The target was an exonuclease domain-containing protein from [Limnothrix rosea] IAM M-220.

Target sequence: MVNKHCKNVFLEQIKVMTDLLLIVDVETTGLDPKEDEVIELGAILYSVKEACTLQQFSTLFPVTQNPAENINKISPQASQQLDSQGITPFILLTKNWIDQADYLVAHNAQFDRQWFGRNFLVQVNKPWLCTYDDFV

Starting minibinder: NDTYADLSPRARKNIAAKLRKAIKEFKAAAGGDLDDDVEELLEELKEYTDMIEAGEVKTAEEQQKADDLIYAFLELRLKQQQ

All structures and binding effects described here were computed, not measured.

## Variant 1

The starting design, the first parent, received L7→F + R10→K. Binder L7 had rested on target K34, and R10 had formed a salt bridge with target E35. What the pair produced was weaker predicted binding, so the parent was kept. F7 lay against target R118 instead, and K10 found no stable partner. Lysine preserved the charge but perhaps lacked the reach and hydrogen-bonding capacity of arginine.

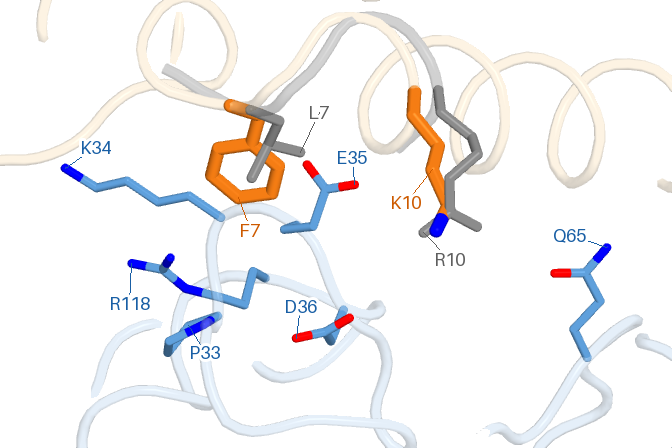
L7→F + R10→K near target K34, E35 and R118, with old side chains gray, new ones orange and target residues blue. The close-ups each come from a single predicted structure, whose polar contacts are dashed; only those that persist from model to model count as bonds in the text.

## Variant 2

L7→M + Y71→K replaced the leucine against target K34 and a helix 3 tyrosine. Y71 had packed against target I91, L92, K95 and V122 and hydrogen-bonded to the backbone of F120 and V122. The mutations greatly weakened predicted binding and were discarded. No reliable complex emerged, possibly because lysine suited this largely nonpolar patch less well than a ring.

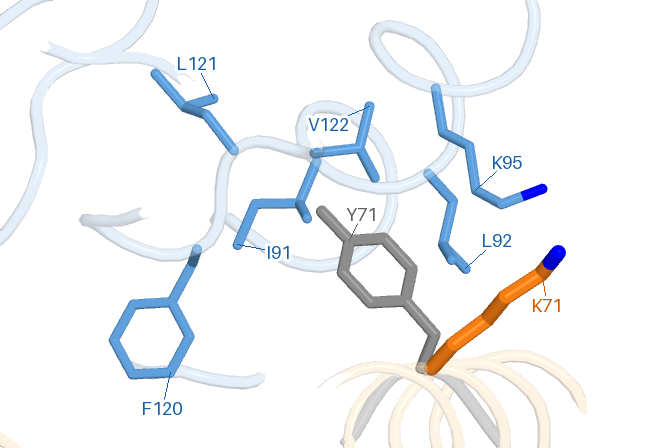
Y71→K overlaid on the parent's pose, near target I91, L92, K95 and V122.

## Variant 3

S8→Q + Y71→Q changed the same tyrosine and a loop serine, which had hydrogen-bonded to target E35 and, backbone to backbone, to K34. The pair appeared to leave predicted affinity much lower, and the parent stood. The binder's placement was uncertain. Glutamine probably could not supply the ring's broad surface, though the loop change may also have mattered.

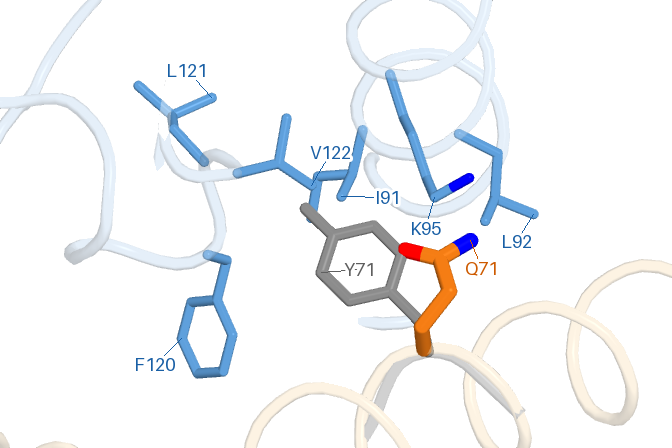
Y71→Q overlaid on the parent's pose, near target I91, L92, K95 and V122.

## Variant 4

N14→K + K18→M altered helix 1. N14 had only grazed target E37, while K18 had formed a salt bridge with it, hydrogen-bonded to the target's P62 backbone and packed against F120. The result was far weaker modelled binding, and neither mutation was retained. K14 took over the salt bridge and M18 kept only the F120 contact. These modest changes did not readily explain so large a loss.

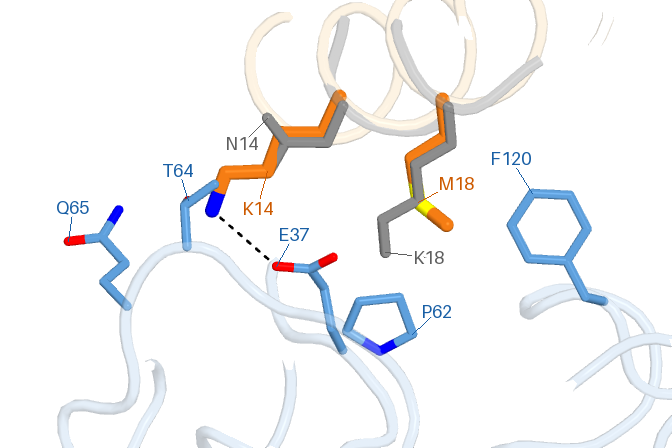
N14→K + K18→M near target E37, P62 and F120.

## Variant 5

D2→E + D6→Y lay in the binder's N-terminal loop, where D2 had paired with target R118 and D6 had brushed target K34. The mutations sharply reduced computed affinity and were dropped. No dependable pose was found. Since glutamate kept the negative charge, its extra length or the bulky tyrosine may have been responsible.

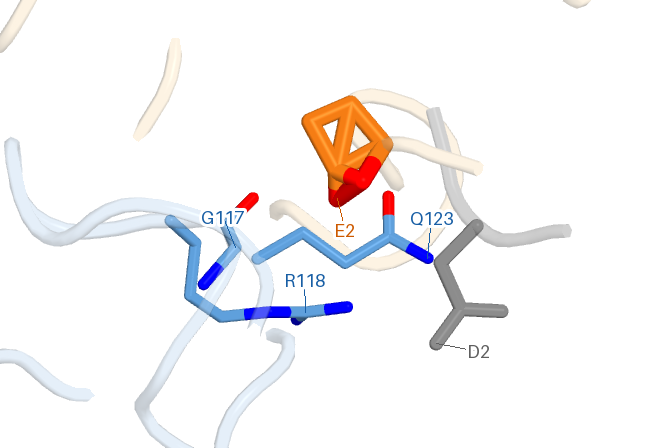
D2→E overlaid on the parent's pose, near target R118.

## Variant 6

K18→Q + L74→R replaced the lysine contacting target E37, P62 and F120, and a helix 3 leucine against target T88, I91 and L92. Predicted affinity came out much lower, leaving the parent in place. The complex could not be modelled with confidence. Making two packing positions less hydrophobic at once may have been too costly, but their effects could not be separated.

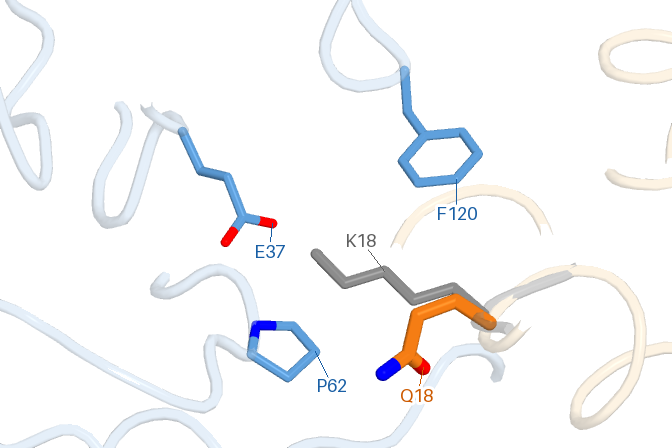
K18→Q overlaid on the parent's pose, near target E37, P62 and F120.

## Variant 7

N14→T + E75→L changed residues that had, respectively, skimmed target E37 and leaned on target L92. The pair gave far weaker predicted binding and was set aside. No convincing pose remained. Leucine might have been expected to suit L92, so the earlier contacts offered little explanation.

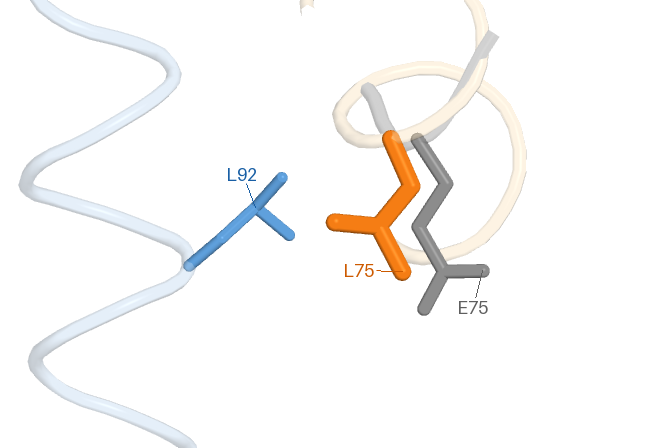
E75→L overlaid on the parent's pose, beside target L92.

## Variant 8

R10→I + E75→K removed the arginine paired with target E35 and reversed the charge beside target L92. The mutations severely weakened modelled binding, and the parent was retained. The binder had no well-defined placement. Isoleucine could not form the salt bridge, and K75 may have been repelled by nearby target K95.

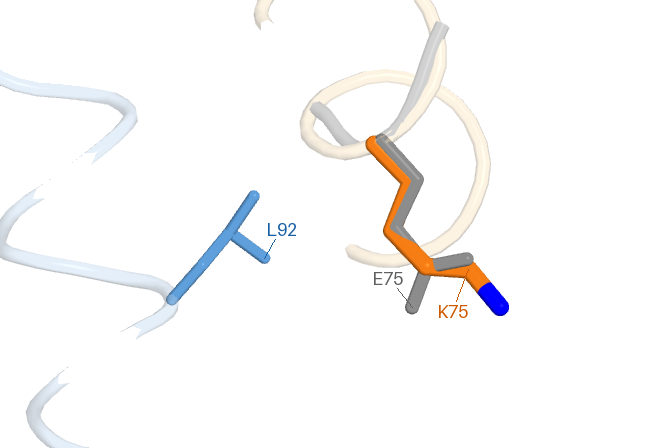
E75→K overlaid on the parent's pose, beside target L92.

## Variant 9

A11→V + Q81→M involved both contacting helices. A11 had touched target E35, while Q81 had packed against target Q85 and hydrogen-bonded to its backbone. The pair appeared to leave predicted affinity higher, and this variant became the parent.

V11 reached both E35 and E37 of the target, and M81 covered Q85 and P89. Binder R10 and N14 gained a salt bridge and a hydrogen bond to E37, although L7 left K34 and S8 lost its hydrogen bond to E35. Added nonpolar surface probably improved the fit, but neither mutation could be credited alone.

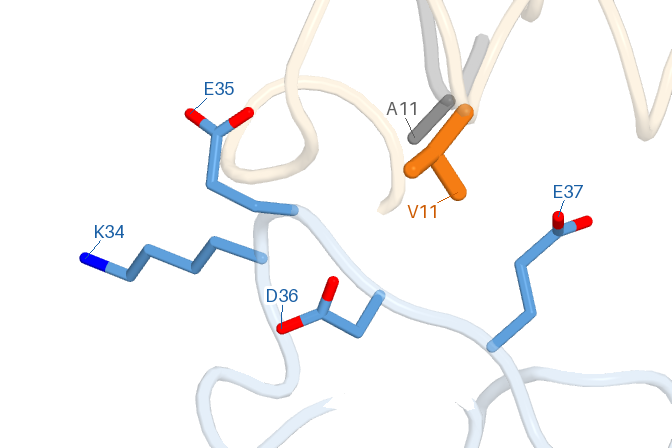
A11→V near target E35 and E37.

## Variant 10

S8→N + L78→I changed the serine beside target K34 and E35 and a helix 3 leucine against target P89 and L92. What followed was weaker predicted binding, so the parent stayed. N8 hydrogen-bonded to E35 and I78 additionally touched target T88, but binder M81 lost P89. Isoleucine's branching close to the backbone may have disturbed the neighboring packing.

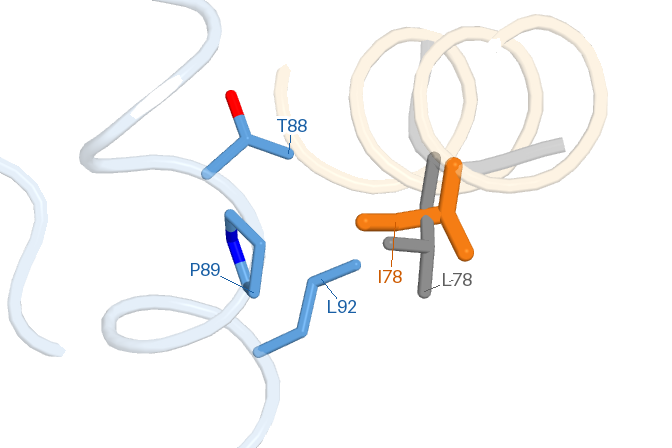
L78→I near target T88, P89 and L92.

## Variant 11

N14→L + I70→L replaced the asparagine now hydrogen-bonded to target E37 and an isoleucine marginally touching target F120. The mutations greatly weakened computed binding and were not kept. No trustworthy complex was obtained. Leucine at 14 would have offered a nearby carboxylate no hydrogen bond, one plausible cause.

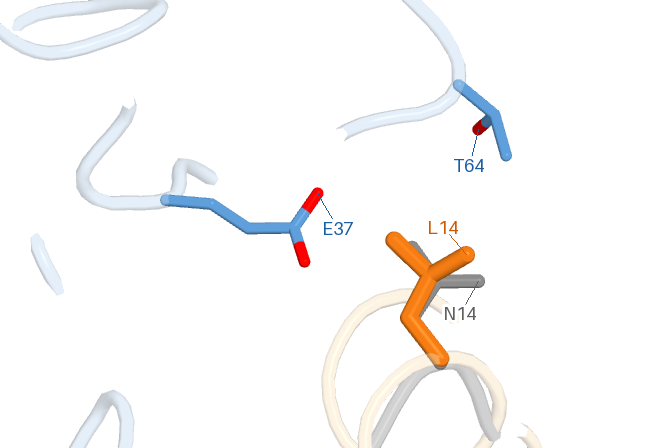
N14→L overlaid on the parent's pose, near target E37 and T64.

## Variant 12

A22→G + R77→E lay opposite target S84. A22, in helix 1, had scarcely reached it, while R77, in helix 3, had hydrogen-bonded to it and packed against target Q85. Predicted affinity came out higher, and both mutations passed into the new parent.

G22 remained peripheral, whereas E77 hydrogen-bonded to both S84 and T88 of the target. A carboxylate is a good acceptor for serine and threonine hydroxyls, which may explain the gain, though a contribution from glycine could not be excluded.

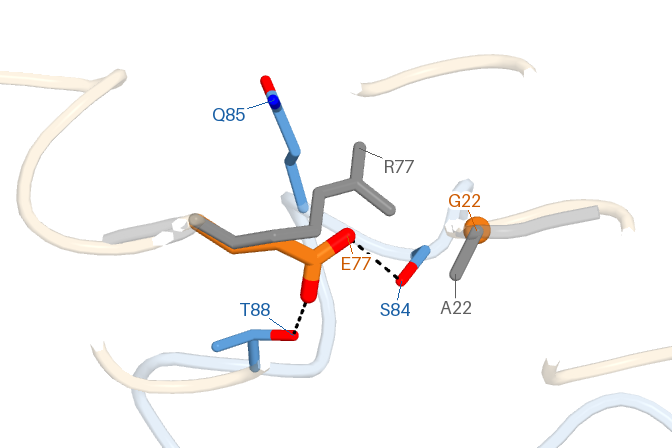
A22→G + R77→E near target S84, Q85 and T88.

## Variant 13

Y71→K + E75→D changed two helix 3 residues that had shared target L92, the tyrosine also covering I91, K95 and V122. The combination produced far weaker predicted binding and was abandoned. K71 touched only L92 and K95, D75 hardly reached L92, and binder I70 lost target F120. The loss probably reflected thinner packing, perhaps worsened by placing lysine against lysine.

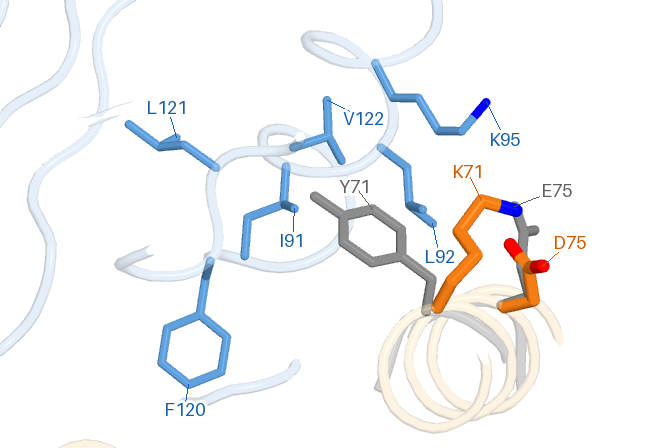
Y71→K + E75→D near target I91, L92, K95 and V122.

## Variant 14

R10→S + Y71→R removed the tyrosine from that patch, along with the arginine bonded to target E37 and the E35 backbone. The mutations sharply lowered modelled affinity, and the parent remained. S10 made no lasting contact, and R71 touched only target K95. Serine was presumably too short, and arginine a poor substitute for the ring.

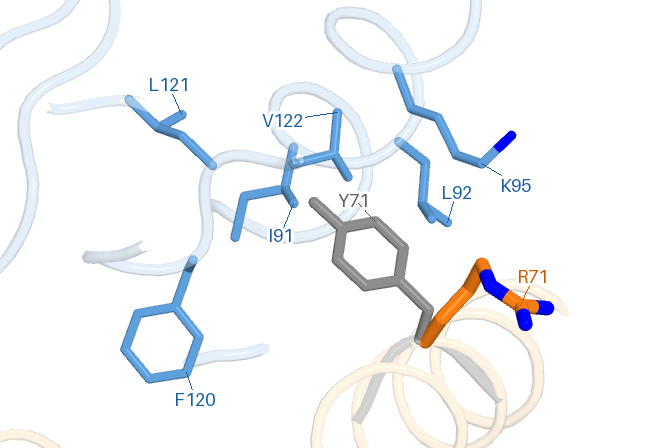
Y71→R near target I91, L92, K95 and V122.

## Variant 15

S8→L + I15→V replaced the serine held against target K34 and E35 and a helix 1 isoleucine just touching target F120. The pair appeared to leave predicted affinity much lower and was discarded. The pose was unresolved. Leucine may have crowded the close backbone approach at position 8, while valine offered less packing surface.

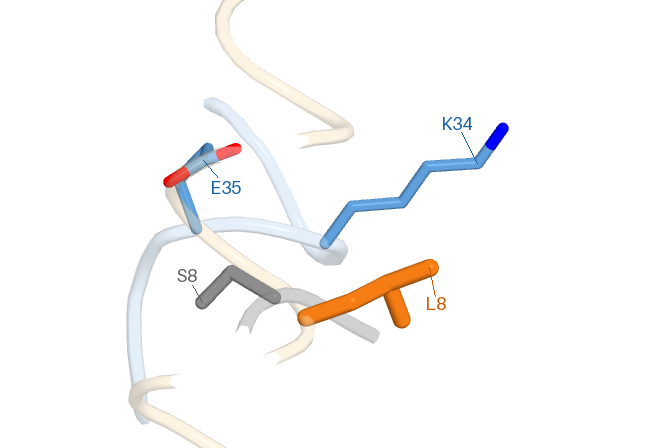
S8→L overlaid on the parent's pose, near target K34 and E35.

## Variant 16

Q63→T + Y71→E altered helix 3, where Q63 had grazed target G117 and Y71 had spanned target I91, L92, K95 and V122. The result was weaker computed binding, with no change of parent. T63 had no persistent partner. E71 formed a salt bridge with K95 but lost the ring's other contacts, so the charge pair apparently compensated only in part.

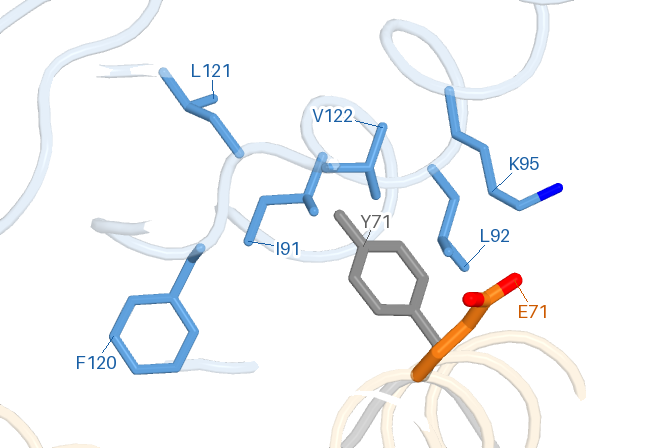
Y71→E near target I91, L92, K95 and V122.

## Variant 17

K18→L + L74→R replaced the lysine that had paired with target E37 and contacted P62 and F120, and the leucine against target T88, I91 and L92. The mutations improved predicted binding and were carried forward.

L18 gave up the polar bonds but still packed against P62 and F120. R74 kept all three of leucine's partners, probably through its aliphatic stem, and added a hydrogen bond to T88. Binder N14 gained a bond to the target's P62 backbone and I15 met target N119, while L19, I70 and Y71 lost contacts with F120. Variant 6 had also carried R74, so its effect seemed to depend on having leucine rather than glutamine at 18, or on the intervening mutations.

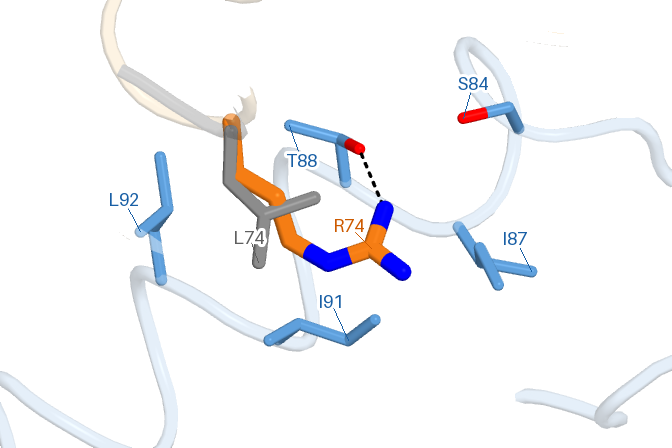
L74→R near target T88, I91 and L92.

## Variant 18

R10→Q + Y71→F changed the arginine contacting target E35, E37 and Q65, and the tyrosine against target I91, L92, K95 and V122. Predicted affinity came out lower, so the parent was kept. F71 preserved the ring's packing, whereas Q10 had no regular partner. This pointed toward the lost salt bridge, although the tyrosine hydroxyl was not tested separately.

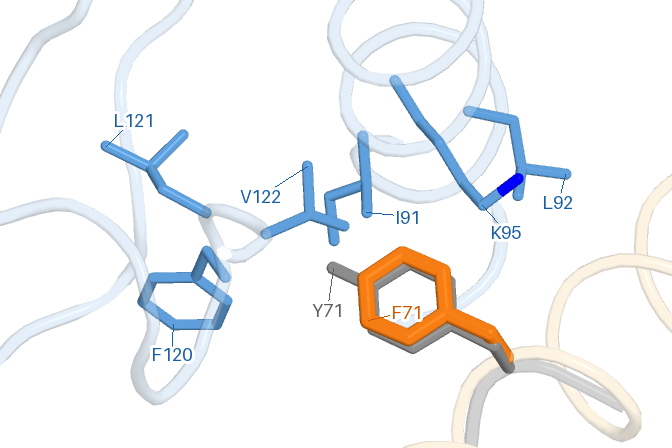
Y71→F near target I91, L92, K95 and V122.

## Variant 19

N14→Q + E25→H altered helix 1. N14 had hydrogen-bonded to target E37 and the P62 backbone, and E25 had lain near the like-charged target D83. The pair produced far weaker predicted binding and was not adopted. No credible pose emerged. The longer amide may have misplaced both hydrogen bonds, or histidine may have fitted poorly despite removing a like charge.

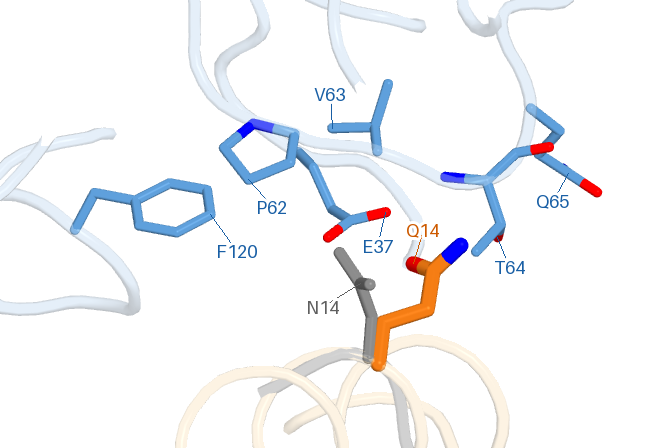
N14→Q overlaid on the parent's pose, near target E37 and P62.

## The resulting design

Variant 17 was the best overall, carrying A11→V + K18→L + A22→G + L74→R + R77→E + Q81→M. Its interface was modelled confidently, and its predicted binding was far stronger than that of the starting design.

Final sequence: NDTYADLSPRVRKNIAALLRKGIKEFKAAAGGDLDDDVEELLEELKEYTDMIEAGEVKTAEEQQKADDLIYAFRELELKQMQ

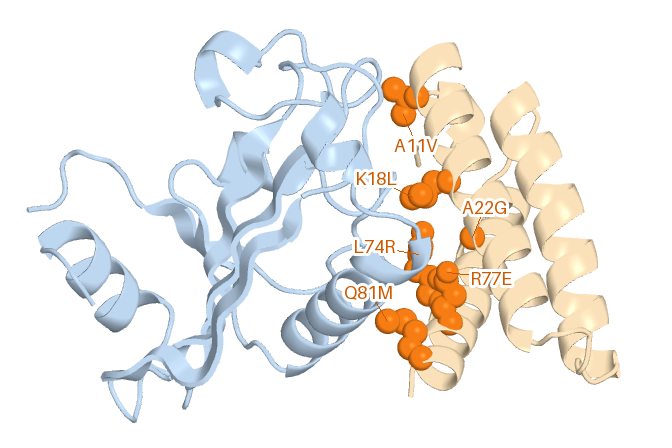
The final complex, with the target pale blue, the binder pale orange and side chains differing from the start as orange spheres.

Along binder helix 3, the predictions favored an aromatic ring at 71 against target I91, L92, K95 and V122, with E75, L78 and M81 extending the packing across target L92, P89 and Q85. They also favored hydrogen-bonding partners for target S84 and T88, supplied by E77 and R74.

Along helix 1, they favored arginine at 10 and asparagine at 14 facing target E37, with valine at 11 against target E35 and E37 and leucine at 18 against target P62 and F120. In the binder's loop, the preferred residues were a small serine at 8 beside target K34 and aspartate at 2 beside target R118.

The predictions argued most consistently against charged or polar nonaromatic residues at 71 and against replacing S8, R10, N14 or E75, even conservatively. Because every variant carried two mutations, these preferences remained inferences from combinations.